# Side-chain swaps in a minibinder against a TIGR04076 family protein

The target is a TIGR04076 family protein from the Terrabacteria group.

Target sequence: MSNAGEGGAKPAGGGKPLGAPRGKRPRIRVSCVDQLGACRCHHGHKPGDVFDFDRDRGKMCAMACHVGFPYIDILRYGGTVPGNEPGTAKFCCPEVDTLNVWLAEIVDE

Starting binder sequence: SEEEEDDEFFEENYREHLDFYRELAEKLGKEEVLKLINSGLSSMASLFKYNPEIYERYSKLMRRVIREIARSN

All structures and outcomes below are computed predictions, not measurements, and real binding may differ.

## 1. Phenylalanine 20 to asparagine, isoleucine 54 to tyrosine

The starting binder served as the first parent, meaning the best design so far. Its Phe20, in helix 1, lay against target Ala62, Cys65, His66 and Phe69, while Ile54, in helix 3, touched target Ile74 and Tyr77.

Predicted binding was essentially unchanged, and neither swap was kept. Asn20 hydrogen-bonded to target Arg57 and the Ala62 backbone, and Tyr54 to the backbone of target Tyr77. These bonds may have offset the packing lost against target Cys65, His66 and Ile74.

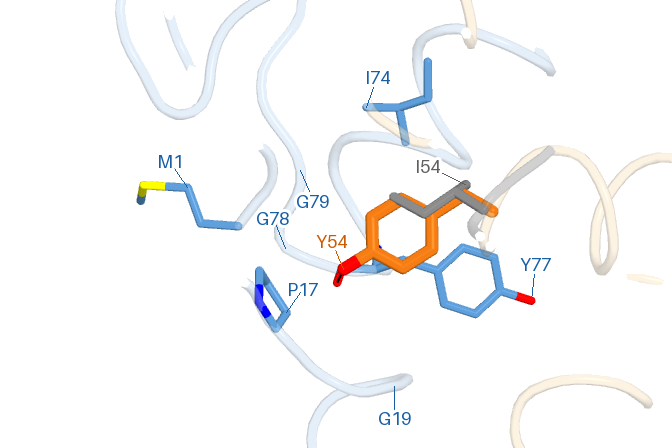
Isoleucine 54 to tyrosine near target Ile74, Tyr77 and Gly79, with the old side chain gray, the new one orange and target residues blue. Each close-up shows one of several predicted models, with close polar atoms joined by dashes; the discussion ignores those that don't recur across predictions.

## 2. Glutamate 8 to proline

Binder Glu8, in the loop before helix 1, had no lasting contact with the target.

The swap improved predicted binding, and this candidate became the parent. Pro8 made no lasting contact either, but binder Asp7 now packed against and hydrogen-bonded to target Tyr77, and binder Phe9 reached target Lys24. Proline restricts the backbone, so it may have held its neighbors in useful positions.

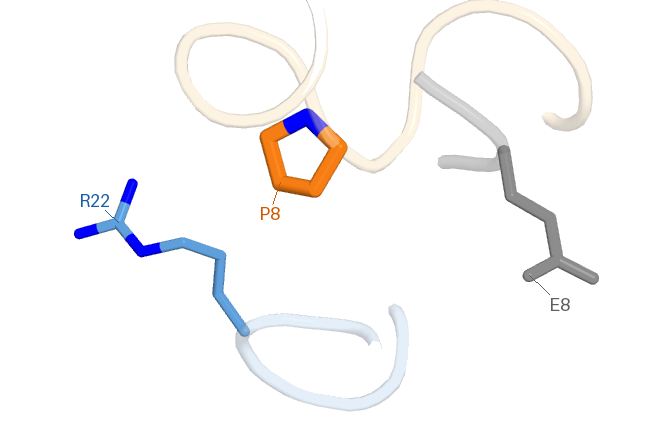
Glutamate 8 to proline near target Arg22, with the old binder superimposed on the new pose.

## 3. Phenylalanine 9 to tryptophan, tyrosine 21 to serine

Both swaps fell in helix 1. Phe9 rested against target Lys24, Arg25, Pro26 and Tyr77, while Tyr21 touched target His66 and Phe69 and hydrogen-bonded to the histidine.

The pair was predicted to destabilize the complex and was dropped. Trp9 kept the old contacts and added target Pro21 and a hydrogen bond to the Gly23 backbone, whereas Ser21 lost its hold on the target. Removing the tyrosine is the likelier cause, though neither swap was tried alone.

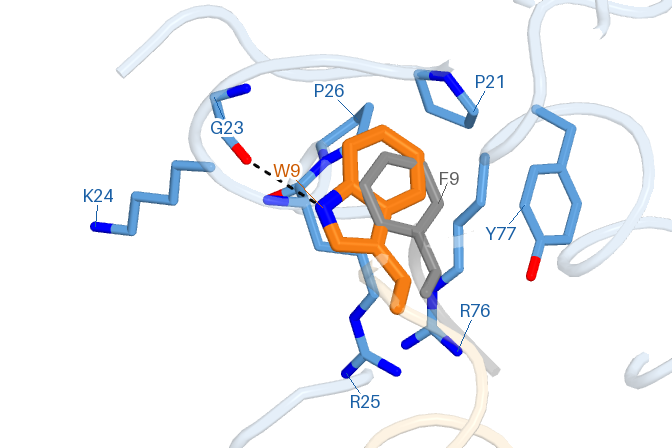
Phenylalanine 9 to tryptophan among target Pro21, Gly23, Lys24, Arg25, Pro26 and Tyr77.

## 4. Phenylalanine 9 to serine, lysine 49 to arginine

This candidate replaced the Phe9 ring, which lay between target residues 24 to 26 and Tyr77, along with Lys49, a binder loop residue touching target Pro82.

Predicted binding was greatly reduced, so the parent stayed. Arg49 still met target Pro82, but Ser9 only grazed target Lys24 and Arg25, and binder Asp7 let go of target Tyr77. Serine was probably too small to fill the space left by the ring.

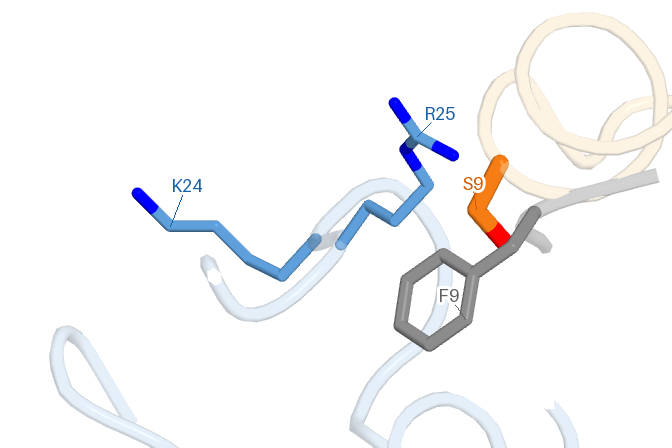
Phenylalanine 9 to serine beside target Lys24 and Arg25, with the old binder overlaid on the new pose.

## 5. Aspartate 7 to tryptophan, histidine 17 to valine

Binder loop residue Asp7 hydrogen-bonded to target Tyr77. His17, in helix 1, leaned on target Phe69 and hydrogen-bonded to target Asp73.

Together the swaps were predicted to destabilize the complex severely, and both were discarded. The binder could not be placed reliably on the target, so no new contacts explain the result. Losing the polar interactions at both sites is one possible cause.

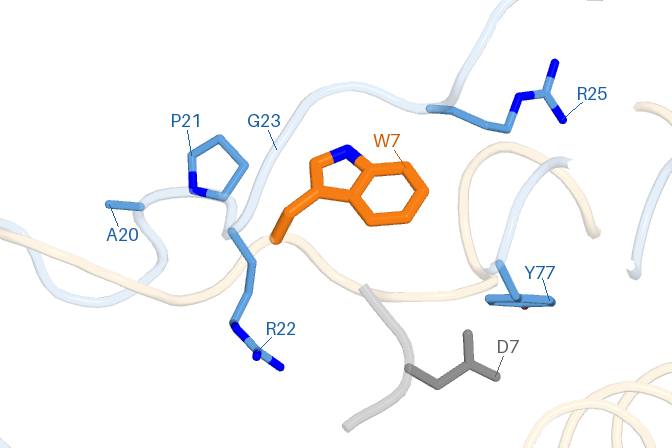
Aspartate 7 to tryptophan near target Pro21, Arg22, Arg25 and Tyr77, with the candidate superimposed on the parent's pose.

## 6. Histidine 17 to valine, arginine 57 to phenylalanine

The same swap of His17, the partner of target Phe69 and Asp73, came with one in helix 3, where the binder's Arg57 touched target Tyr77.

Predicted binding was reduced, and the parent was retained. Val17 still touched target Phe69, and Phe57 still touched target Tyr77. Valine's side chain cannot hydrogen-bond, however, and the missing bond to target Asp73 plausibly hurt both this candidate and the previous one.

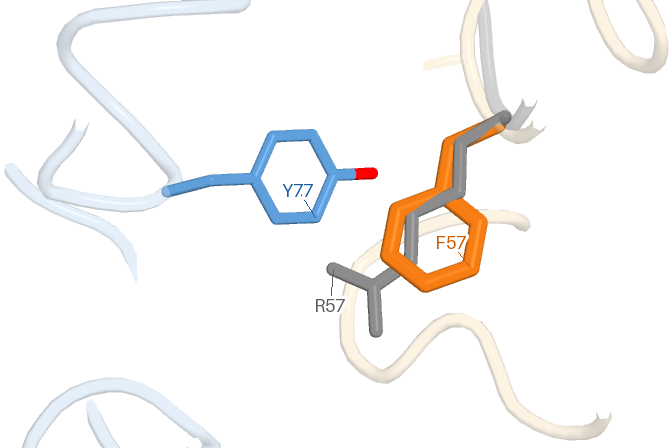
Binder arginine 57 to phenylalanine beside target Tyr77, with the old binder overlaid on the new pose.

## 7. Phenylalanine 9 to aspartate, methionine 44 to valine

Binder Phe9 spanned target Lys24, Arg25, Pro26 and Tyr77. Met44, in helix 2, lay across target Pro70 and Tyr71.

This candidate showed reduced predicted binding and was set aside. Asp9 touched only target Arg25, and Val44 only target Pro70. An acid might seem suited to a site beside lysine and arginine, but charge apparently did not replace the ring's broad packing. The shorter Val44 may also have contributed.

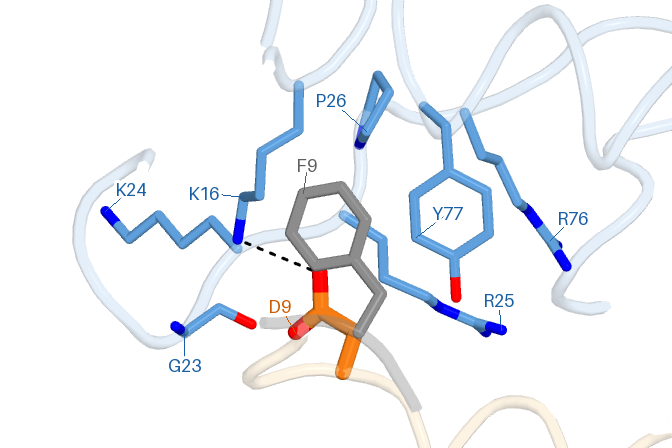
Phenylalanine 9 to aspartate near target Lys24, Arg25, Pro26, Arg76 and Tyr77.

## 8. Tyrosine 58 to glycine

Tyr58, in the binder's third helix, sat against target Pro70 and Asp73.

On its own, the swap was predicted to destabilize the complex, so the tyrosine stayed. Gly58 made no persistent contact, and binder Leu47 also lost touch with target Pro70. The ring probably supports the packing around that proline, and glycine's flexibility may have loosened the helix as well.

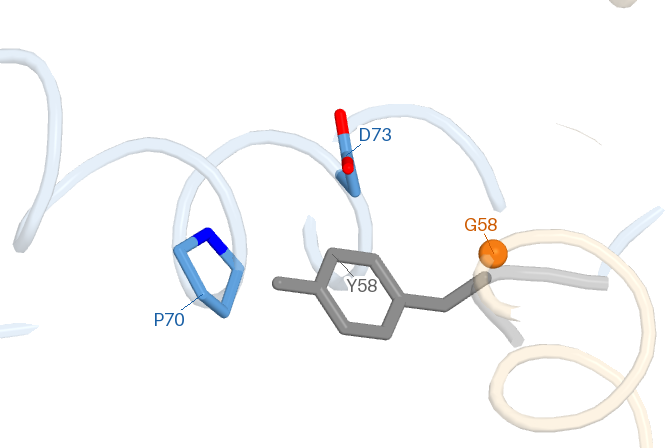
Tyrosine 58 to glycine opposite target Pro70 and Asp73.

## 9. Phenylalanine 20 to methionine, tyrosine 21 to tryptophan

These helix 1 neighbors both touched target His66 and Phe69. Phe20 also reached target Ala62 and Cys65, and Tyr21 hydrogen-bonded to target His66.

Predicted binding was sharply reduced, and neither swap was carried forward. Met20 retained only target Cys65 and Phe69. Trp21 touched target His66 without the hydrogen bond and no longer met Phe69. Together with candidate 3, this suggests that position 21 benefits from tyrosine's particular shape and hydroxyl, although Met20 may share the blame.

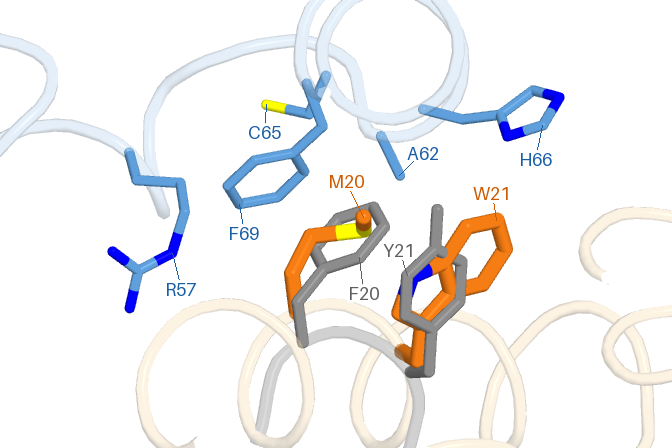
Phenylalanine 20 to methionine and tyrosine 21 to tryptophan near target Ala62, Cys65, His66 and Phe69.

## 10. Asparagine 13 to tryptophan, methionine 44 to tyrosine

In the parent, Asn13 of helix 1 hydrogen-bonded to target Arg25 and Tyr77, while Met44 covered target Pro70 and Tyr71.

The two aromatic swaps reduced predicted binding, leaving the parent in place. Trp13 lay against target Tyr77 without either hydrogen bond, Tyr44 touched only target Pro70, and binder Phe9 lost target Pro26. A bulky ring at position 13 may have disrupted a compact polar network, but its effect was not isolated.

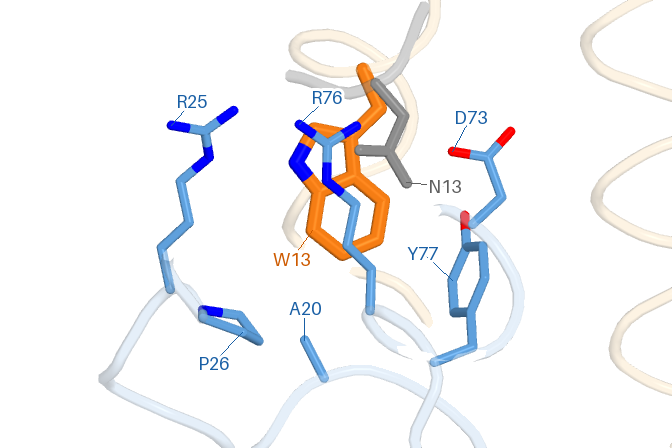
Asparagine 13 to tryptophan among target Arg25, Pro26, Asp73, Arg76 and Tyr77.

## 11. Glutamate 5 to isoleucine, methionine 44 to lysine

Glu5, in the binder's opening loop, had no regular partner on the target. Binder Met44 touched target Pro70 and Tyr71.

Predicted binding stayed about the same, and the swaps were not adopted. Ile5 also found no partner, while Lys44 kept target Pro70, presumably through the hydrocarbon part of its chain. Losing target Tyr71 here seemed to cost little, which points toward positions 9 and 13 as the trouble in candidates 7 and 10.

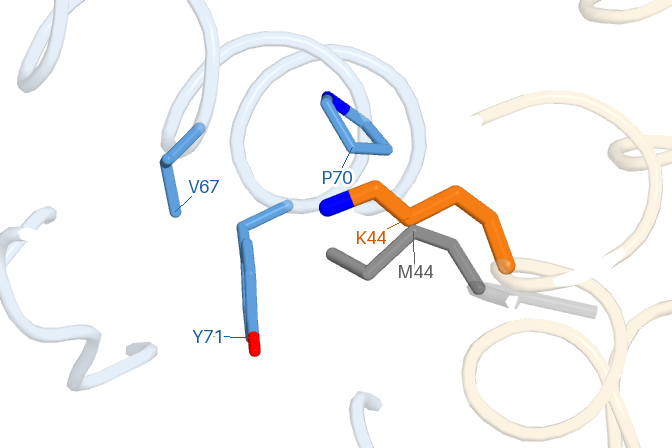
Methionine 44 to lysine near target Val67, Pro70 and Tyr71.

## 12. Asparagine 51 to glutamine

Asn51, in the loop between binder helices 2 and 3, touched target Gly79 and hydrogen-bonded to the backbone of target Thr80.

The swap left predicted binding effectively unchanged, and the parent remained. Gln51 preserved both interactions and added packing against target Thr80. Either amide seems able to reach this stretch of backbone.

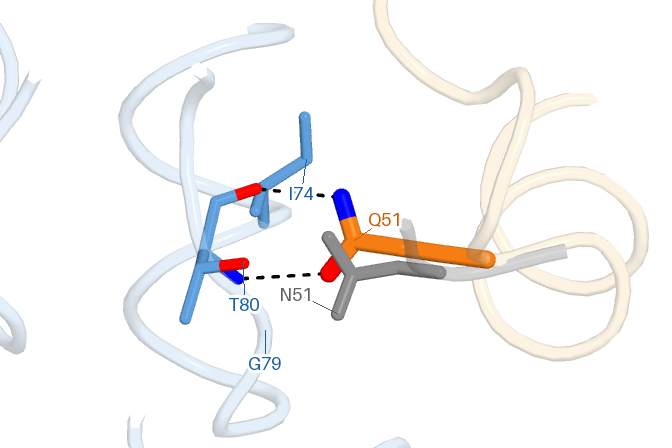
Asparagine 51 to glutamine beside target Ile74, Gly79 and Thr80.

## 13. Phenylalanine 20 to isoleucine, asparagine 51 to glutamine

The swap at binder Asn51, beside target Gly79 and Thr80, was now paired with one at Phe20, whose ring touched target Ala62, Cys65, His66 and Phe69.

This candidate was predicted to stabilize the complex and became the parent, adding both swaps to Pro8. Ile20 traded target His66 for target Arg57 and kept its other partners, while binder Glu23 and Leu24 came into contact with target Ala62. Gln51 behaved as before. Because it had made little difference alone, the gain probably came from Ile20, whose compact, branched side chain may have let helix 1 settle closer.

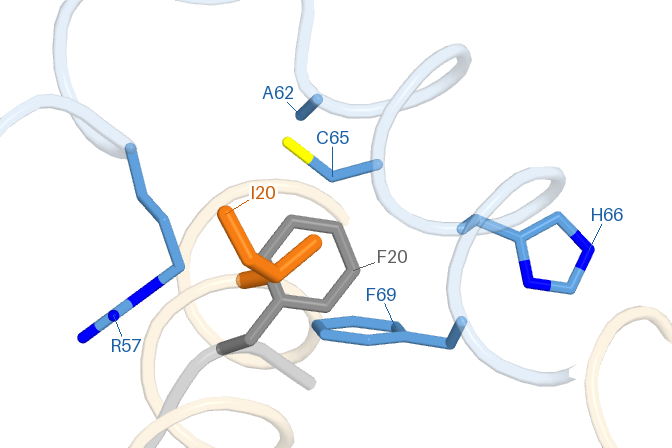
Phenylalanine 20 to isoleucine among target Arg57, Ala62, Cys65, His66 and Phe69.

## 14. Leucine 47 to isoleucine

Leu47, in binder helix 2, occupied a hydrophobic patch formed by target Pro70, Tyr71 and Ile74.

No clear change in predicted binding followed, so leucine was retained. Ile47 touched the same residues, suggesting that the patch accepts different branching in a side chain of equal size.

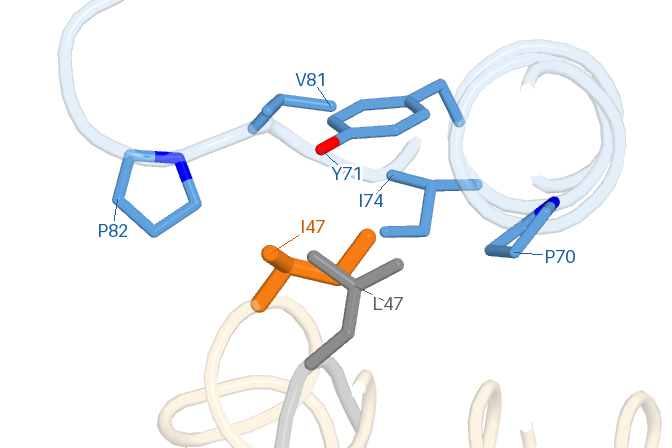
Leucine 47 to isoleucine against target Pro70, Tyr71 and Ile74.

## 15. Aspartate 7 to glutamate, leucine 47 to valine

One swap lengthened binder Asp7, which hydrogen-bonded to target Tyr77. The other shortened binder Leu47, which touched target Pro70, Tyr71 and Ile74.

Predicted binding was reduced, and both swaps were dropped. Glu7 had no stable contact, and Val47 reached only target Tyr71. Each swap preserved chemical character, so length seems to matter at one or both sites.

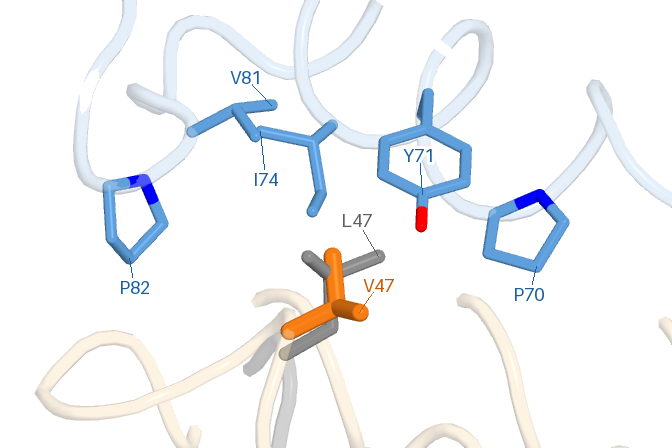
Leucine 47 to valine near target Pro70, Tyr71 and Ile74.

## 16. Phenylalanine 9 to glutamate, leucine 24 to tyrosine

In this parent, Phe9 touched target Lys24, Arg25, Pro26, Arg76 and Tyr77. Leu24, farther along helix 1, met target Ala62.

The pair was predicted to destabilize the complex strongly and was not kept. Tyr24 added target Met63, but Glu9 held only target Arg25. Binder Asp7 also lost target Tyr77, and binder Glu16 lost target Phe69. As with serine and aspartate, the missing ring at position 9 is the likely cause, though a cost from Tyr24 cannot be excluded.

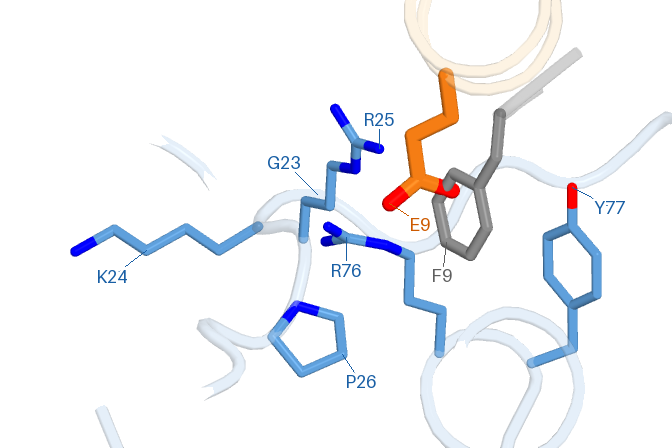
Phenylalanine 9 to glutamate among target Lys24, Arg25, Pro26, Arg76 and Tyr77.

## What the predictions favor

Candidate 13 was the best design overall, with predicted binding greatly improved over the start. It carried glutamate 8 to proline, phenylalanine 20 to isoleucine and asparagine 51 to glutamine.

Final binder sequence: SEEEEDDPFFEENYREHLDIYRELAEKLGKEEVLKLINSGLSSMASLFKYQPEIYERYSKLMRRVIREIARSN

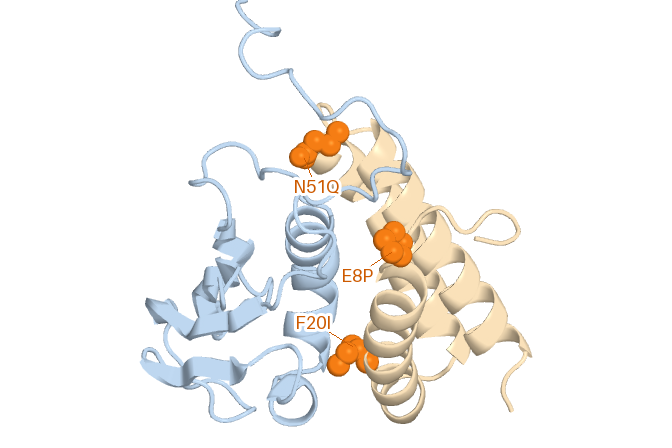
The whole final complex, with the target pale blue, the binder pale orange and side chains that differ from the start as orange spheres.

Around target Arg25 and Tyr77, the predictions favor a binder with an aromatic ring at position 9, short hydrogen-bonding side chains at 7 and 13, and proline at 8. Binder Glu12 and Glu16 formed salt bridges with target arginines but were never varied.

Along the target surface from Ala62 to Ile74, they favor a compact hydrophobic residue at binder position 20, with His17 and Tyr21 hydrogen-bonding to target Asp73 and His66, respectively. Leucine or isoleucine at binder position 47 and tyrosine at 58 complete the packing around target Pro70. Binder position 44 appeared to tolerate lysine, and 51 accepted either amide.

The predictions argue against small or acidic residues at binder position 9, glycine at 58, valine at 47, and swaps that remove the hydrogen bonds at 7, 13, 17 or 21. Of these, only glycine 58 was tried alone, so the other cautions are inferences from paired swaps.